# Reading an antibody interface on shikimate kinase

The starting design is an antibody Fv modelled against shikimate kinase from Alphaproteobacteria, with its VL chain making most of the contact. Every statement about binding here comes from computation, and neither the structures nor the outcomes are measured.

Target: MKQEAHAFNLVNPSQLSFRAPKTIVLVGLMGAGKTSIGRRLAKRLEIDFFDSDHEVEVAAGCPIKEIFNVYGEEAFRVGEFRVINRLLDQQTHVLATGGGSFMEEKTRNIIKQKAISVWLKADIDTLVARVSRRTDRPLLEDAGAHHDVLSQLINERYPVYEAADVIVDTFDEPTNTTVDRVIVSLAEYIRDRFPKDYVLKSI

Starting design: VH: QVQLVQSGAEVKKPGASVKVSCKASGYTGTSYDFEWVRQAPRQGLEWMGEINPSDGTTRLNQKFKDRVTMTRDTSTSTVYMELSSLRSEDTAVYYCAREWEPRIIQYWGQGTLVTVSS VL: DIVMTQTPLSLSVTPGQPASISCRSSQSLYSMGGDIFLYWYLHKPGQPPQLLIYEADLQASGVPDRFSGSGSGTDFTLKISRVEAEDVGVYYCMQHSGFPPTFGGGTKVEIK

Backbone model:
Amino acid sequence: MKQEAHAFNLVNPSQLSFRAPKTIVLVGLMGAGKTSIGRRLAKRLEIDFFDSDHEVEVAAGCPIKEIFNVYGEEAFRVGEFRVINRLLDQQTHVLATGGGSFMEEKTRNIIKQKAISVWLKADIDTLVARVSRRTDRPLLEDAGAHHDVLSQLINERYPVYEAADVIVDTFDEPTNTTVDRVIVSLAEYIRDRFPKDYVLKSI
Amino acid sequence: QVQLVQSGAEVKKPGASVKVSCKASGYTGTSYDFEWVRQAPRQGLEWMGEINPSDGTTRLNQKFKDRVTMTRDTSTSTVYMELSSLRSEDTAVYYCAREWEPRIIQYWGQGTLVTVSS
Amino acid sequence: DIVMTQTPLSLSVTPGQPASISCRSSQSLYSMGGDIFLYWYLHKPGQPPQLLIYEADLQASGVPDRFSGSGSGTDFTLKISRVEAEDVGVYYCMQHSGFPPTFGGGTKVEIK
Repeated sequence: MKQEAHAFNLVNPSQLSFRAPKTIVLVGLMGAGKTSIGRRLAKRLEIDFFDSDHEVEVAAGCPIKEIFNVYGEEAFRVGEFRVINRLLDQQTHVLATGGGSFMEEKTRNIIKQKAISVWLKADIDTLVARVSRRTDRPLLEDAGAHHDVLSQLINERYPVYEAADVIVDTFDEPTNTTVDRVIVSLAEYIRDRFPKDYVLKSI
Repeated sequence: QVQLVQSGAEVKKPGASVKVSCKASGYTGTSYDFEWVRQAPRQGLEWMGEINPSDGTTRLNQKFKDRVTMTRDTSTSTVYMELSSLRSEDTAVYYCAREWEPRIIQYWGQGTLVTVSS
Repeated sequence: DIVMTQTPLSLSVTPGQPASISCRSSQSLYSMGGDIFLYWYLHKPGQPPQLLIYEADLQASGVPDRFSGSGSGTDFTLKISRVEAEDVGVYYCMQHSGFPPTFGGGTKVEIK
């Protein structure tokens, strides 16, 4: 495994930006930091930020929990696909997605066609800590139950998240440090795949 | 657009109770908790508690837990805060507020002045 | 409870000049996972509080770029790069990292 050490040595990651050629879609489990990192990424790139779960709730006029209870998961996934598909037709932005959205093949396919996907990959301990703190309430009745649920989701979902265009490891660290790594990884991907759109900026 | 409209001002005697209502209109996203915050004259802001409008669960500041009750009416999109055994130091403007996302309190009602005097 | 201490208690600022407000917490607000649940509000007379900054350094919707937040751990700062007449009011920091959420004592900003 070799990195392009010379390129990284010439650029301060905290000052780096670029022109996004396509919408950037963040995928990963709950607790991976999709919303927190996504908002700061969008700010750095000077583009809009959307959260697909929020947009589904706006479109439905009710919380996702109620959508599941009244209409079931299949109806939720159909609505989720429609919302994501609509958002991907808008101006370039950063899109945070729900943890299960990338599991749906139709949704994964439109993301592959219309966007650059970034998997925010976290270890189990980071996920548990973020989920417990971020929701202000346990998803389950205790911390051990969070660990078990997230461990099962890792086993089921991480093989599918490998299909993302860019994979960025996240750690127990300040959010802006992770944003810097996302920026660097995206810049490298864009340089290689969209060379006409590769414009390195200092902010 | 989300709007929070609170019930009108109240004048109460010590030992009484007050029930403040907060009606939400407009819906722009995830239905997260309602918060209650108060401000006594010439004082700062003080968080009292929160209620989830979907299931009615609450988290209360321990300072008030024996005297405060928070409830909701899902049919009218209204939440309530009731403060009992009122004291003169409970004279304050009482605000309801709503989260835009977990822990991000963005939408605020106009405030309800509660005056406790003998 | 986490105590939030603001300094200064008041500022008198010439229009167009910068202002800086400090907020210090009695415990670190940094938690595992990197999130910082620190917020800044502006409370104008006769109006409800208005969210300016969330999660230490993100501007709320519609908030002018002249407002910026920074800091980590126990030390946080709100900066106004050029104070305008409409910025008059009491500024509060708030933490939602510990329970219960707590506010700072407030900083009154006035125009000279």

Numbering runs sequentially along each chain. Binder residues carry the label VH or VL, and the others belong to the target.

VL CDR-L1 lies between the target's basic Arg130, Arg133 and Arg134 and a loop carrying the acidic Asp172 and Glu173. CDR-L2 faces a target helix bearing Arg39, Arg40 and Lys43. From CDR-H3, VH Glu101 pairs with target Arg39 and Arg134, while VH Arg103 pairs with target Asp136.

## CDR-H1 at the rim

Trial 1. What happens when VH Y27T trades an aromatic ring for a small polar side chain?

Result: Predicted binding stays about the same. Neither tyrosine nor threonine keeps a steady hold on the target, so there seems little to lose or gain. The starting design remains the best design so far.

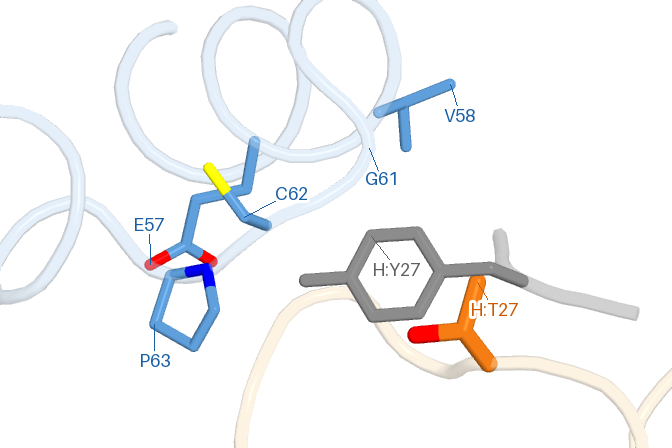
VH Y27T near target Glu57, Val58 and Pro63, with the old side chain gray, the new one orange and target residues blue. Dashes in these pictures mark polar contacts in a single prediction; the text counts only contacts that most of the models share.

Trial 2. Does it matter if VH T28W puts a large ring next door?

Result: Computed binding is essentially unchanged. Threonine only grazes target His54 and Val58, and tryptophan finds no lasting partner, so its extra surface apparently goes unused. The change is not kept.

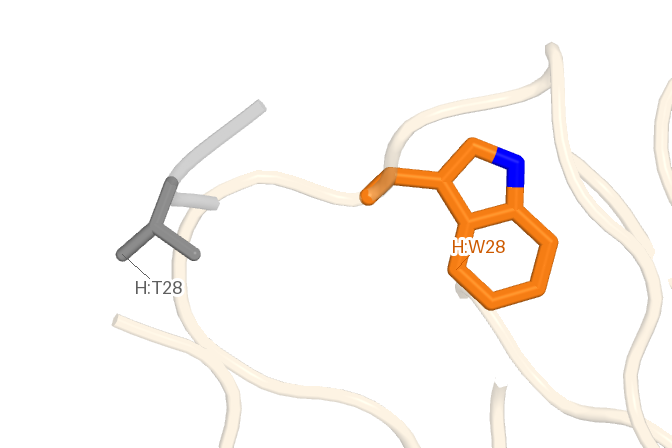
VH T28W, with the old binder laid onto the new pose and no target residue close enough to draw.

## CDR-L2, CDR-H3 and their neighbours

Trial 3. How does the design respond to VL D57Y, an aromatic in place of an acid?

Result: It is predicted to bind far worse. VL Asp57 forms a salt bridge with target Arg40 and hydrogen bonds to Asn176 and, through its own backbone, Lys43. With tyrosine, the binder cannot be placed reliably. Lost charge and added bulk are both plausible causes, and aspartate stays.

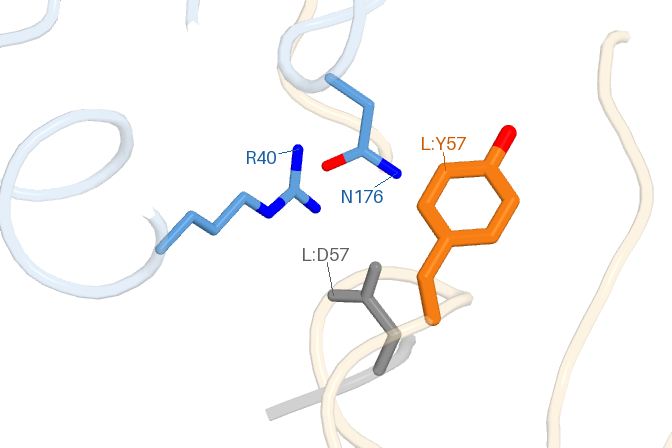
VL D57Y beside target Arg40 and Asn176.

Trial 4. What follows when VH R103N makes a long, charged side chain short and neutral?

Result: The predicted effect is neutral. The arginine bridges to target Asp136, rests against it and Arg133, and hydrogen bonds to the Arg133 backbone. Asparagine merely brushes Arg133. The contacts do not explain why losing so much costs so little, and the change is not carried forward.

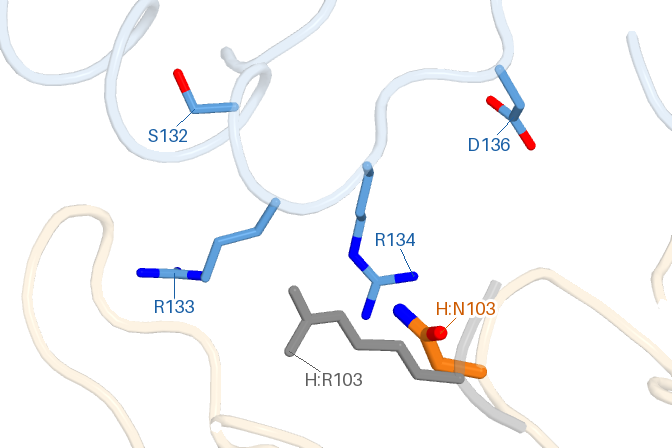
VH R103N with target Arg133, Arg134 and Asp136.

Trial 5. What about VH W100L, a smaller hydrophobic residue in the same loop?

Result: The modelled interface holds level. Tryptophan makes only glancing contact with target Arg39 and His54, and leucine makes none that persists. The ring appears to contribute little at this stage, but with no gain from replacing it, it stays.

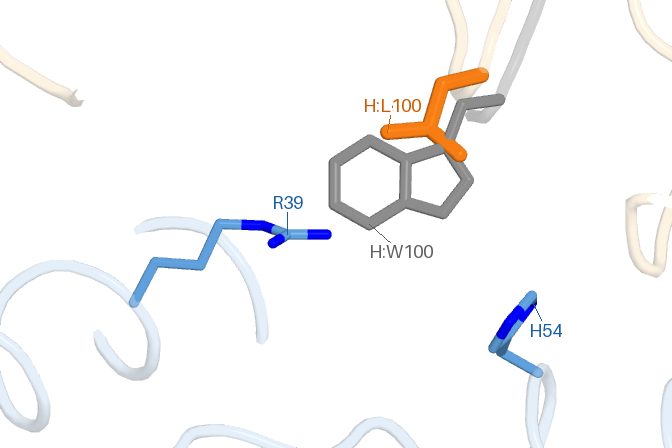
VH W100L near target Arg39 and His54.

Trial 6. How do VH W100N and VL G33L, Y54E and L58Y act together?

Result: Computed binding goes down sharply, and no dependable pose emerges. Beforehand, the VL Gly33 backbone hydrogen bonds to target Arg130 and Asp172, VL Tyr54 bonds to and leans on Arg39, and VL Leu58 lies against Arg39 and Arg40. VH Trp100 is only lightly engaged. Crowding at the glycine is one possible cause, but no single change can be blamed, and all are dropped.

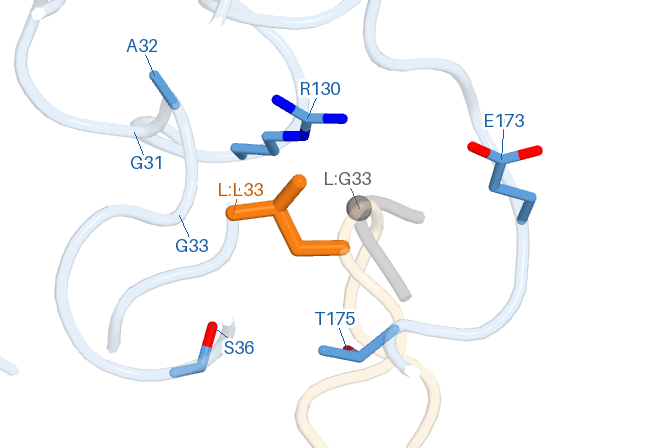
VL G33L among target Ser36, Arg130, Glu173 and Thr175.

## Charges in CDR-H1 and CDR-L2

Trial 7. What does reversing a charge with VH D33K do?

Result: This change is predicted to boost binding. The aspartate has no stable partner, whereas lysine forms a salt bridge with target Asp136. That acid also lies close to VH Glu50, so a positive charge plausibly eases a locally negative patch. The variant becomes the best design so far.

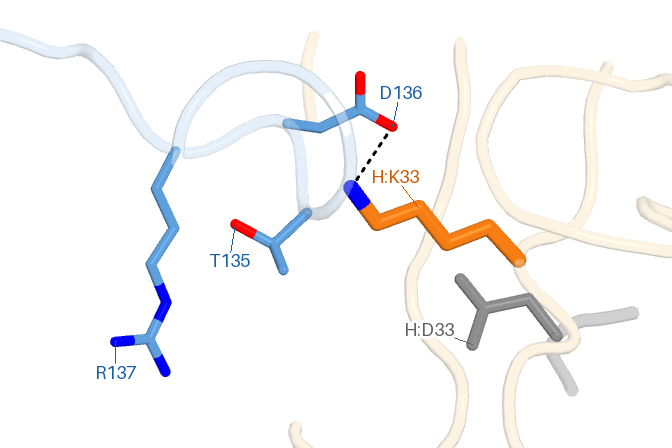
VH D33K with target Thr135, Asp136 and Arg137.

Trial 8. And what does a charge reversal do on the other chain, as VL D57R?

Result: The predicted effect is strongly negative, and the binder's placement becomes uncertain. Arginine puts a positive charge where aspartate pairs with target Arg40, near Lys43. Since tyrosine also fares badly here, the likeliest reading is that this site needs a compact acid. VL Asp57 is retained.

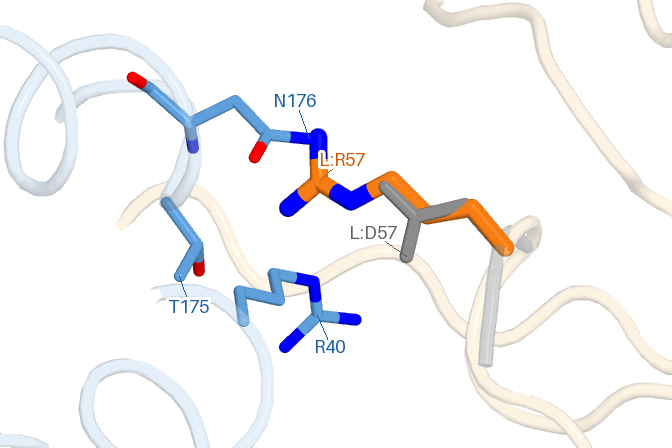
VL D57R, laid onto the earlier design's pose, with target Arg40, Thr175 and Asn176.

## Along CDR-L1

Trial 9. Where does combining VH K33Y with VL G33V, G34K and F37W lead?

Result: The modelled interface deteriorates severely, leaving no trustworthy pose. The set removes the lysine that pairs with target Asp136 and enlarges VL Phe37, which rests on Arg134. It also adds side chains to VL Gly33 and VL Gly34, both close to the target's Asp172 loop. Any of these could contribute, and none is kept.

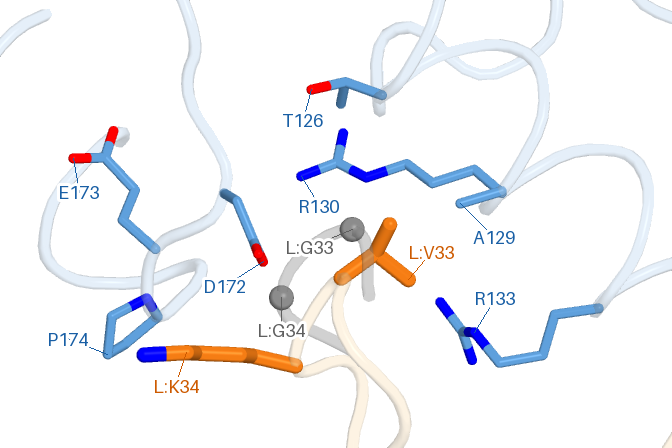
VL G33V and G34K near target Arg130, Arg133, Asp172 and Glu173.

Trial 10. Does lengthening a polar side chain, with VL S31Q, make a difference?

Result: Computed binding goes up by a large margin. Glutamine lies against target Arg133 just as serine does, so the visible differences are elsewhere. VL Tyr30 now presses against target Asp172, and VL Met32 gains contact with Asp125 and a hydrogen bond from its backbone to Arg133.

Meanwhile, VH Lys33 loses its salt bridge to target Asp136, VH Glu50 no longer sits close to that like charge, and VH Arg103 loses its bond to the Arg133 backbone. The binder may be settling more snugly on CDR-L1. This variant, still carrying VH D33K, is now the best design so far.

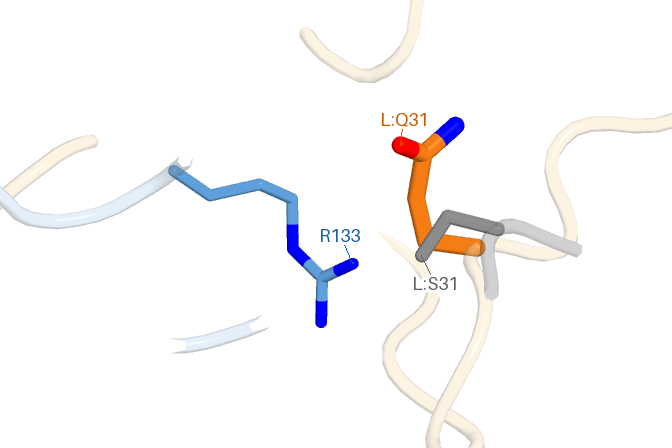
VL S31Q beside target Arg133.

Trial 11. What comes of VL D35S, which keeps a polar group but removes the charge?

Result: The variant is predicted to bind much worse. VL Asp35, which hydrogen bonds to target Ser36 in the starting design, by now forms salt bridges with Arg130 and Arg133. With serine there is no reliable pose, suggesting that a hydroxyl cannot replace a carboxylate between these arginines. The aspartate stays.

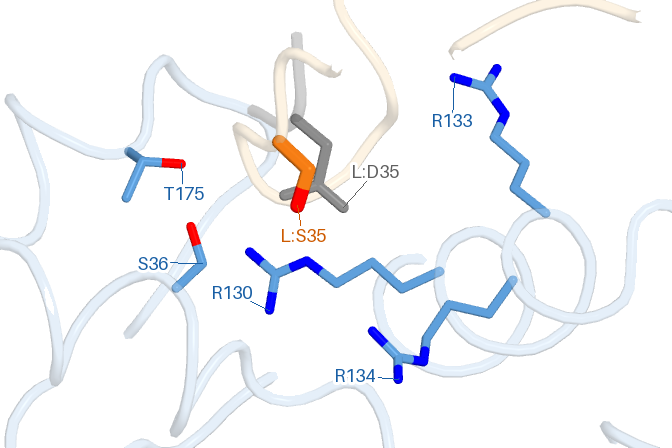
VL D35S with target Ser36, Arg130, Arg133 and Arg134.

## Around target Arg39 and Arg134

Trial 12. How does the design fare with VH S54Y, E101D and P102Y plus VL G98E?

Result: The modelled interface improves. Where serine and proline have no steady contacts, VH Tyr54 lies against target Lys65, and VH Tyr102 rests on Arg134 while hydrogen bonding to the Arg133 backbone. VH Asp101 keeps the glutamate's salt bridge to target Arg39 and its closeness to the like-charged Asp51. VL position 98 stays unengaged.

Tyrosine rings suit the long side chains of lysine and arginine, so the new contacts offer a plausible explanation, although no change is tested alone. The whole set enters the best design so far.

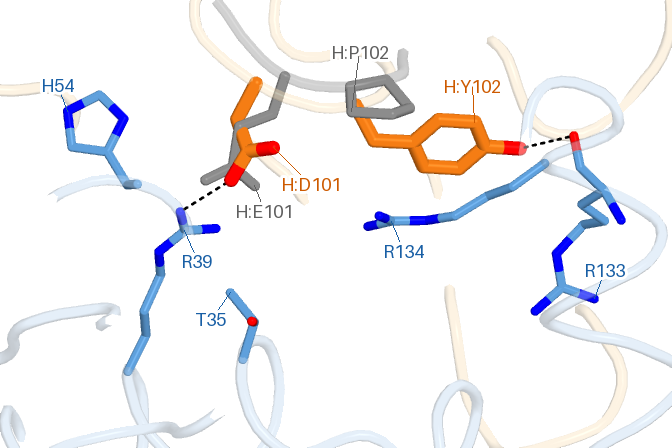
VH E101D and P102Y with target Arg39, Arg133 and Arg134.

Trial 13. What does VL L58Y, earlier part of a group, do by itself?

Result: It is predicted to diminish binding greatly. Like leucine, tyrosine lies against target Arg39 and Arg40, and it adds a hydrogen bond to the Arg39 backbone. Elsewhere, however, VL Tyr30 loses both its packing against target Glu173 and its bond to that backbone. The larger ring may nudge CDR-L1 out of place, so a local gain can mislead. Leucine is kept.

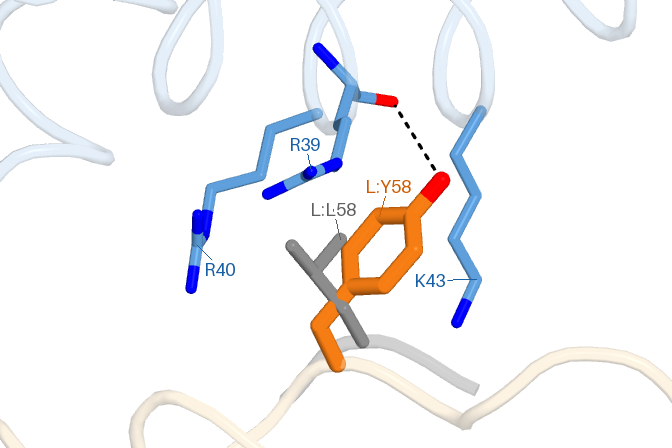
VL L58Y beside target Arg39, Arg40 and Lys43.

## CDR-L1 and the target's Asp172 loop

Trial 14. What is the combined effect of VH Y27H and VL Q31E, G34Q and Y54H?

Result: Computed binding goes down steeply. VL Glu31 bonds through its backbone to target Arg133 in place of glutamine's packing, and VL Gln34 keeps the bond to Thr175 while meeting Arg130. VL His54 only skims Arg39, where tyrosine lies against it, and VH position 27 stays peripheral.

New contacts appear, including salt bridges from VL Asp35 to target Arg134 and VL Glu55 to Arg39. Yet VH Tyr102 loses its bond to Arg133, VL Tyr30 its bond to Asp172, and VL Met32 its contact with Asp125. The losses may outweigh the gains, though the causes cannot be separated. The set is discarded.

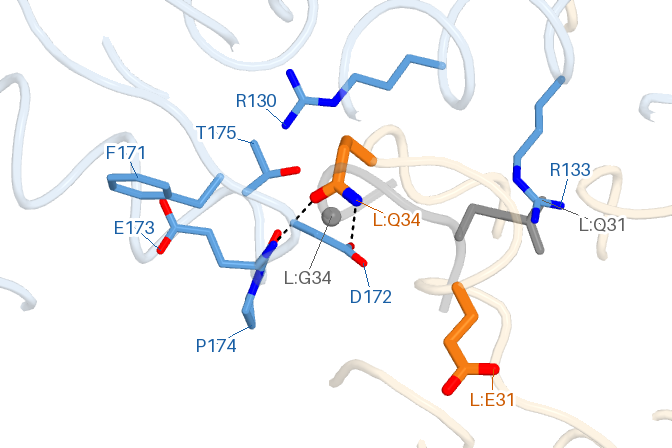
VL G34Q and Q31E near target Arg130, Arg133, Asp172 and Thr175.

Trial 15. What happens with VH G29F and Y102P alongside VL Y30F and M32G?

Result: The modelled interface deteriorates greatly, and the pose shifts. VL Phe30 lies against target Glu173 and Pro174 but lacks tyrosine's hydrogen bonds. VL Gly32 gives up methionine's packing against Asp125, Ala129 and Asp172. VH Pro102 hardly reaches Arg134, VH Phe29 finds no partner, and VH Asp101 loses its bridge to Arg39. Bonds gained elsewhere apparently do not compensate for this combined loss, and none of the changes is kept.

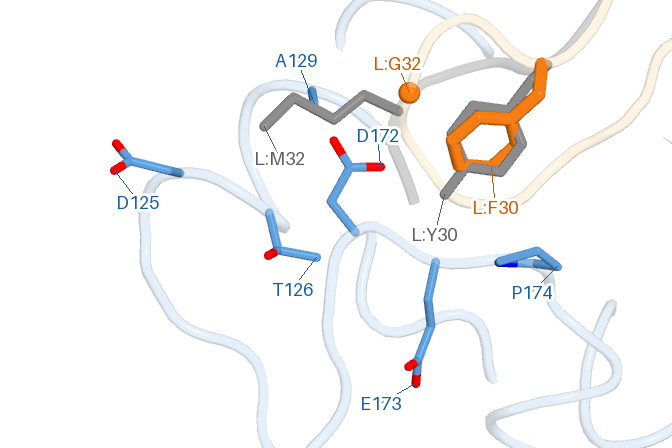
VL Y30F and M32G with target Asp125, Ala129, Asp172 and Glu173.

Trial 16. How does VL Y30R, a positive charge in place of the ring, compare?

Result: Predicted binding hardly moves. Tyrosine hydrogen bonds to target Asp172 and the Glu173 backbone and lies against both residues. Arginine bridges to Asp172, bonds to both backbones and still rests on Glu173, while VL Met32 loses its backbone bond to Arg133. It looks like an even exchange, and tyrosine stays.

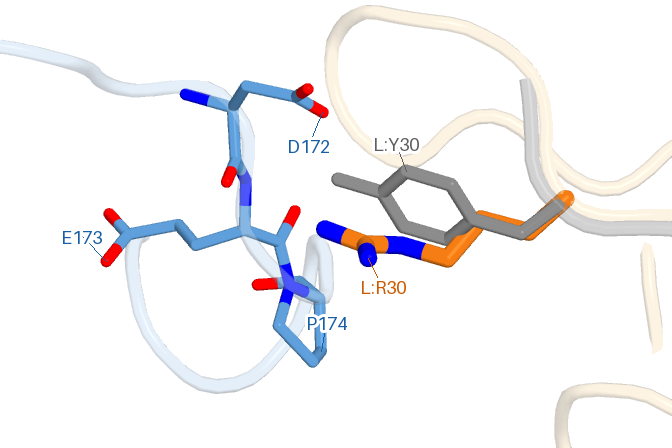
VL Y30R beside target Asp172, Glu173 and Pro174.

Trial 17. What if VL G33N gives a glycine a small polar side chain?

Result: The design is predicted to bind far worse. Asparagine lies against target Arg130 and Phe171 and hydrogen bonds to Thr178 and the backbones of Phe171 and Glu173. However, glycine's backbone bonds to Arg130 and Asp172 disappear, and VL Tyr30 loses its bonds to Asp172 and Glu173. A side chain here probably disturbs the loop's fit, which agrees with the grouped trials containing leucine or valine. Glycine is retained.

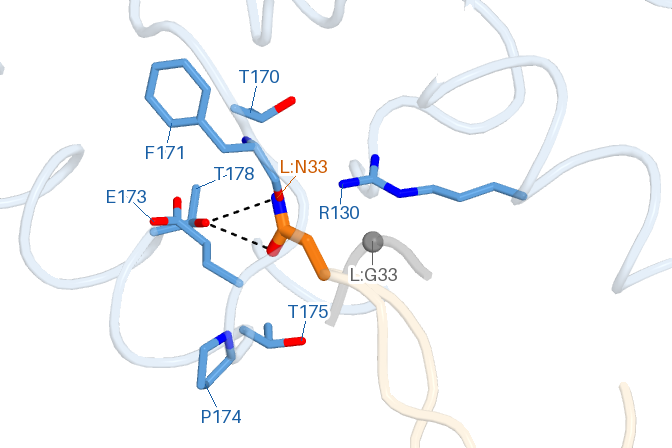
VL G33N among target Arg130, Phe171, Glu173 and Thr178.

## The interface as a whole

The overall best design comes from trial 12 and is predicted to bind far better than the start. It carries VH D33K, S54Y, E101D and P102Y, with VL S31Q and G98E.

Final design: VH: QVQLVQSGAEVKKPGASVKVSCKASGYTGTSYKFEWVRQAPRQGLEWMGEINPYDGTTRLNQKFKDRVTMTRDTSTSTVYMELSSLRSEDTAVYYCAREWDYRIIQYWGQGTLVTVSS VL: DIVMTQTPLSLSVTPGQPASISCRSSQSLYQMGGDIFLYWYLHKPGQPPQLLIYEADLQASGVPDRFSGSGSGTDFTLKISRVEAEDVGVYYCMQHSEFPPTFGGGTKVEIK

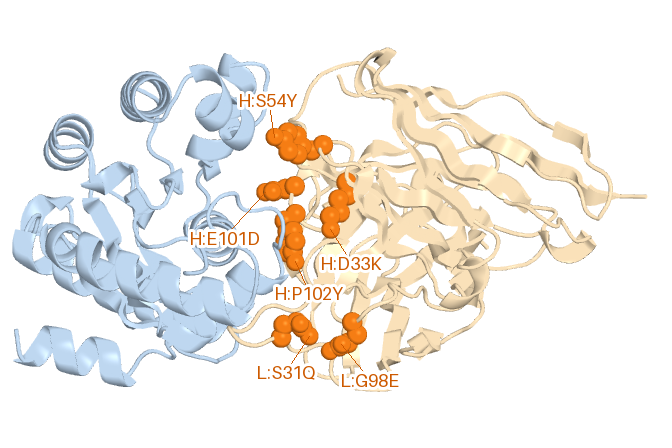
The final complex, with the target pale blue, the binder pale orange and side chains that differ from the start as orange spheres.

What, then, does this target want? The predictions favor short acids facing its arginines: VL Asp35 for Arg130 and Arg133, and VL Asp57 for Arg40. VL Glu55 and VH Asp101 add salt bridges to Arg40 and Arg39, respectively.

In CDR-L1, they favor VL Gln31 against target Arg133 and VL Gly33 for close backbone bonding. VL position 30 accepts tyrosine or arginine, both able to donate hydrogen bonds to the acidic loop. VL Met32, VL Gly34 and the tyrosines at VL 54, VH 54 and VH 102 also make contact, though their evidence comes from grouped changes. Lysine is favored over aspartate at VH 33, even if its salt bridge does not persist.

The predictions argue against removing the acids at VL 35 and 57, adding a side chain at VL 33, or enlarging VL Leu58 to tyrosine. They favor preserving the fit of CDR-L1 against target Asp172 and Glu173 over adding contacts that disturb it.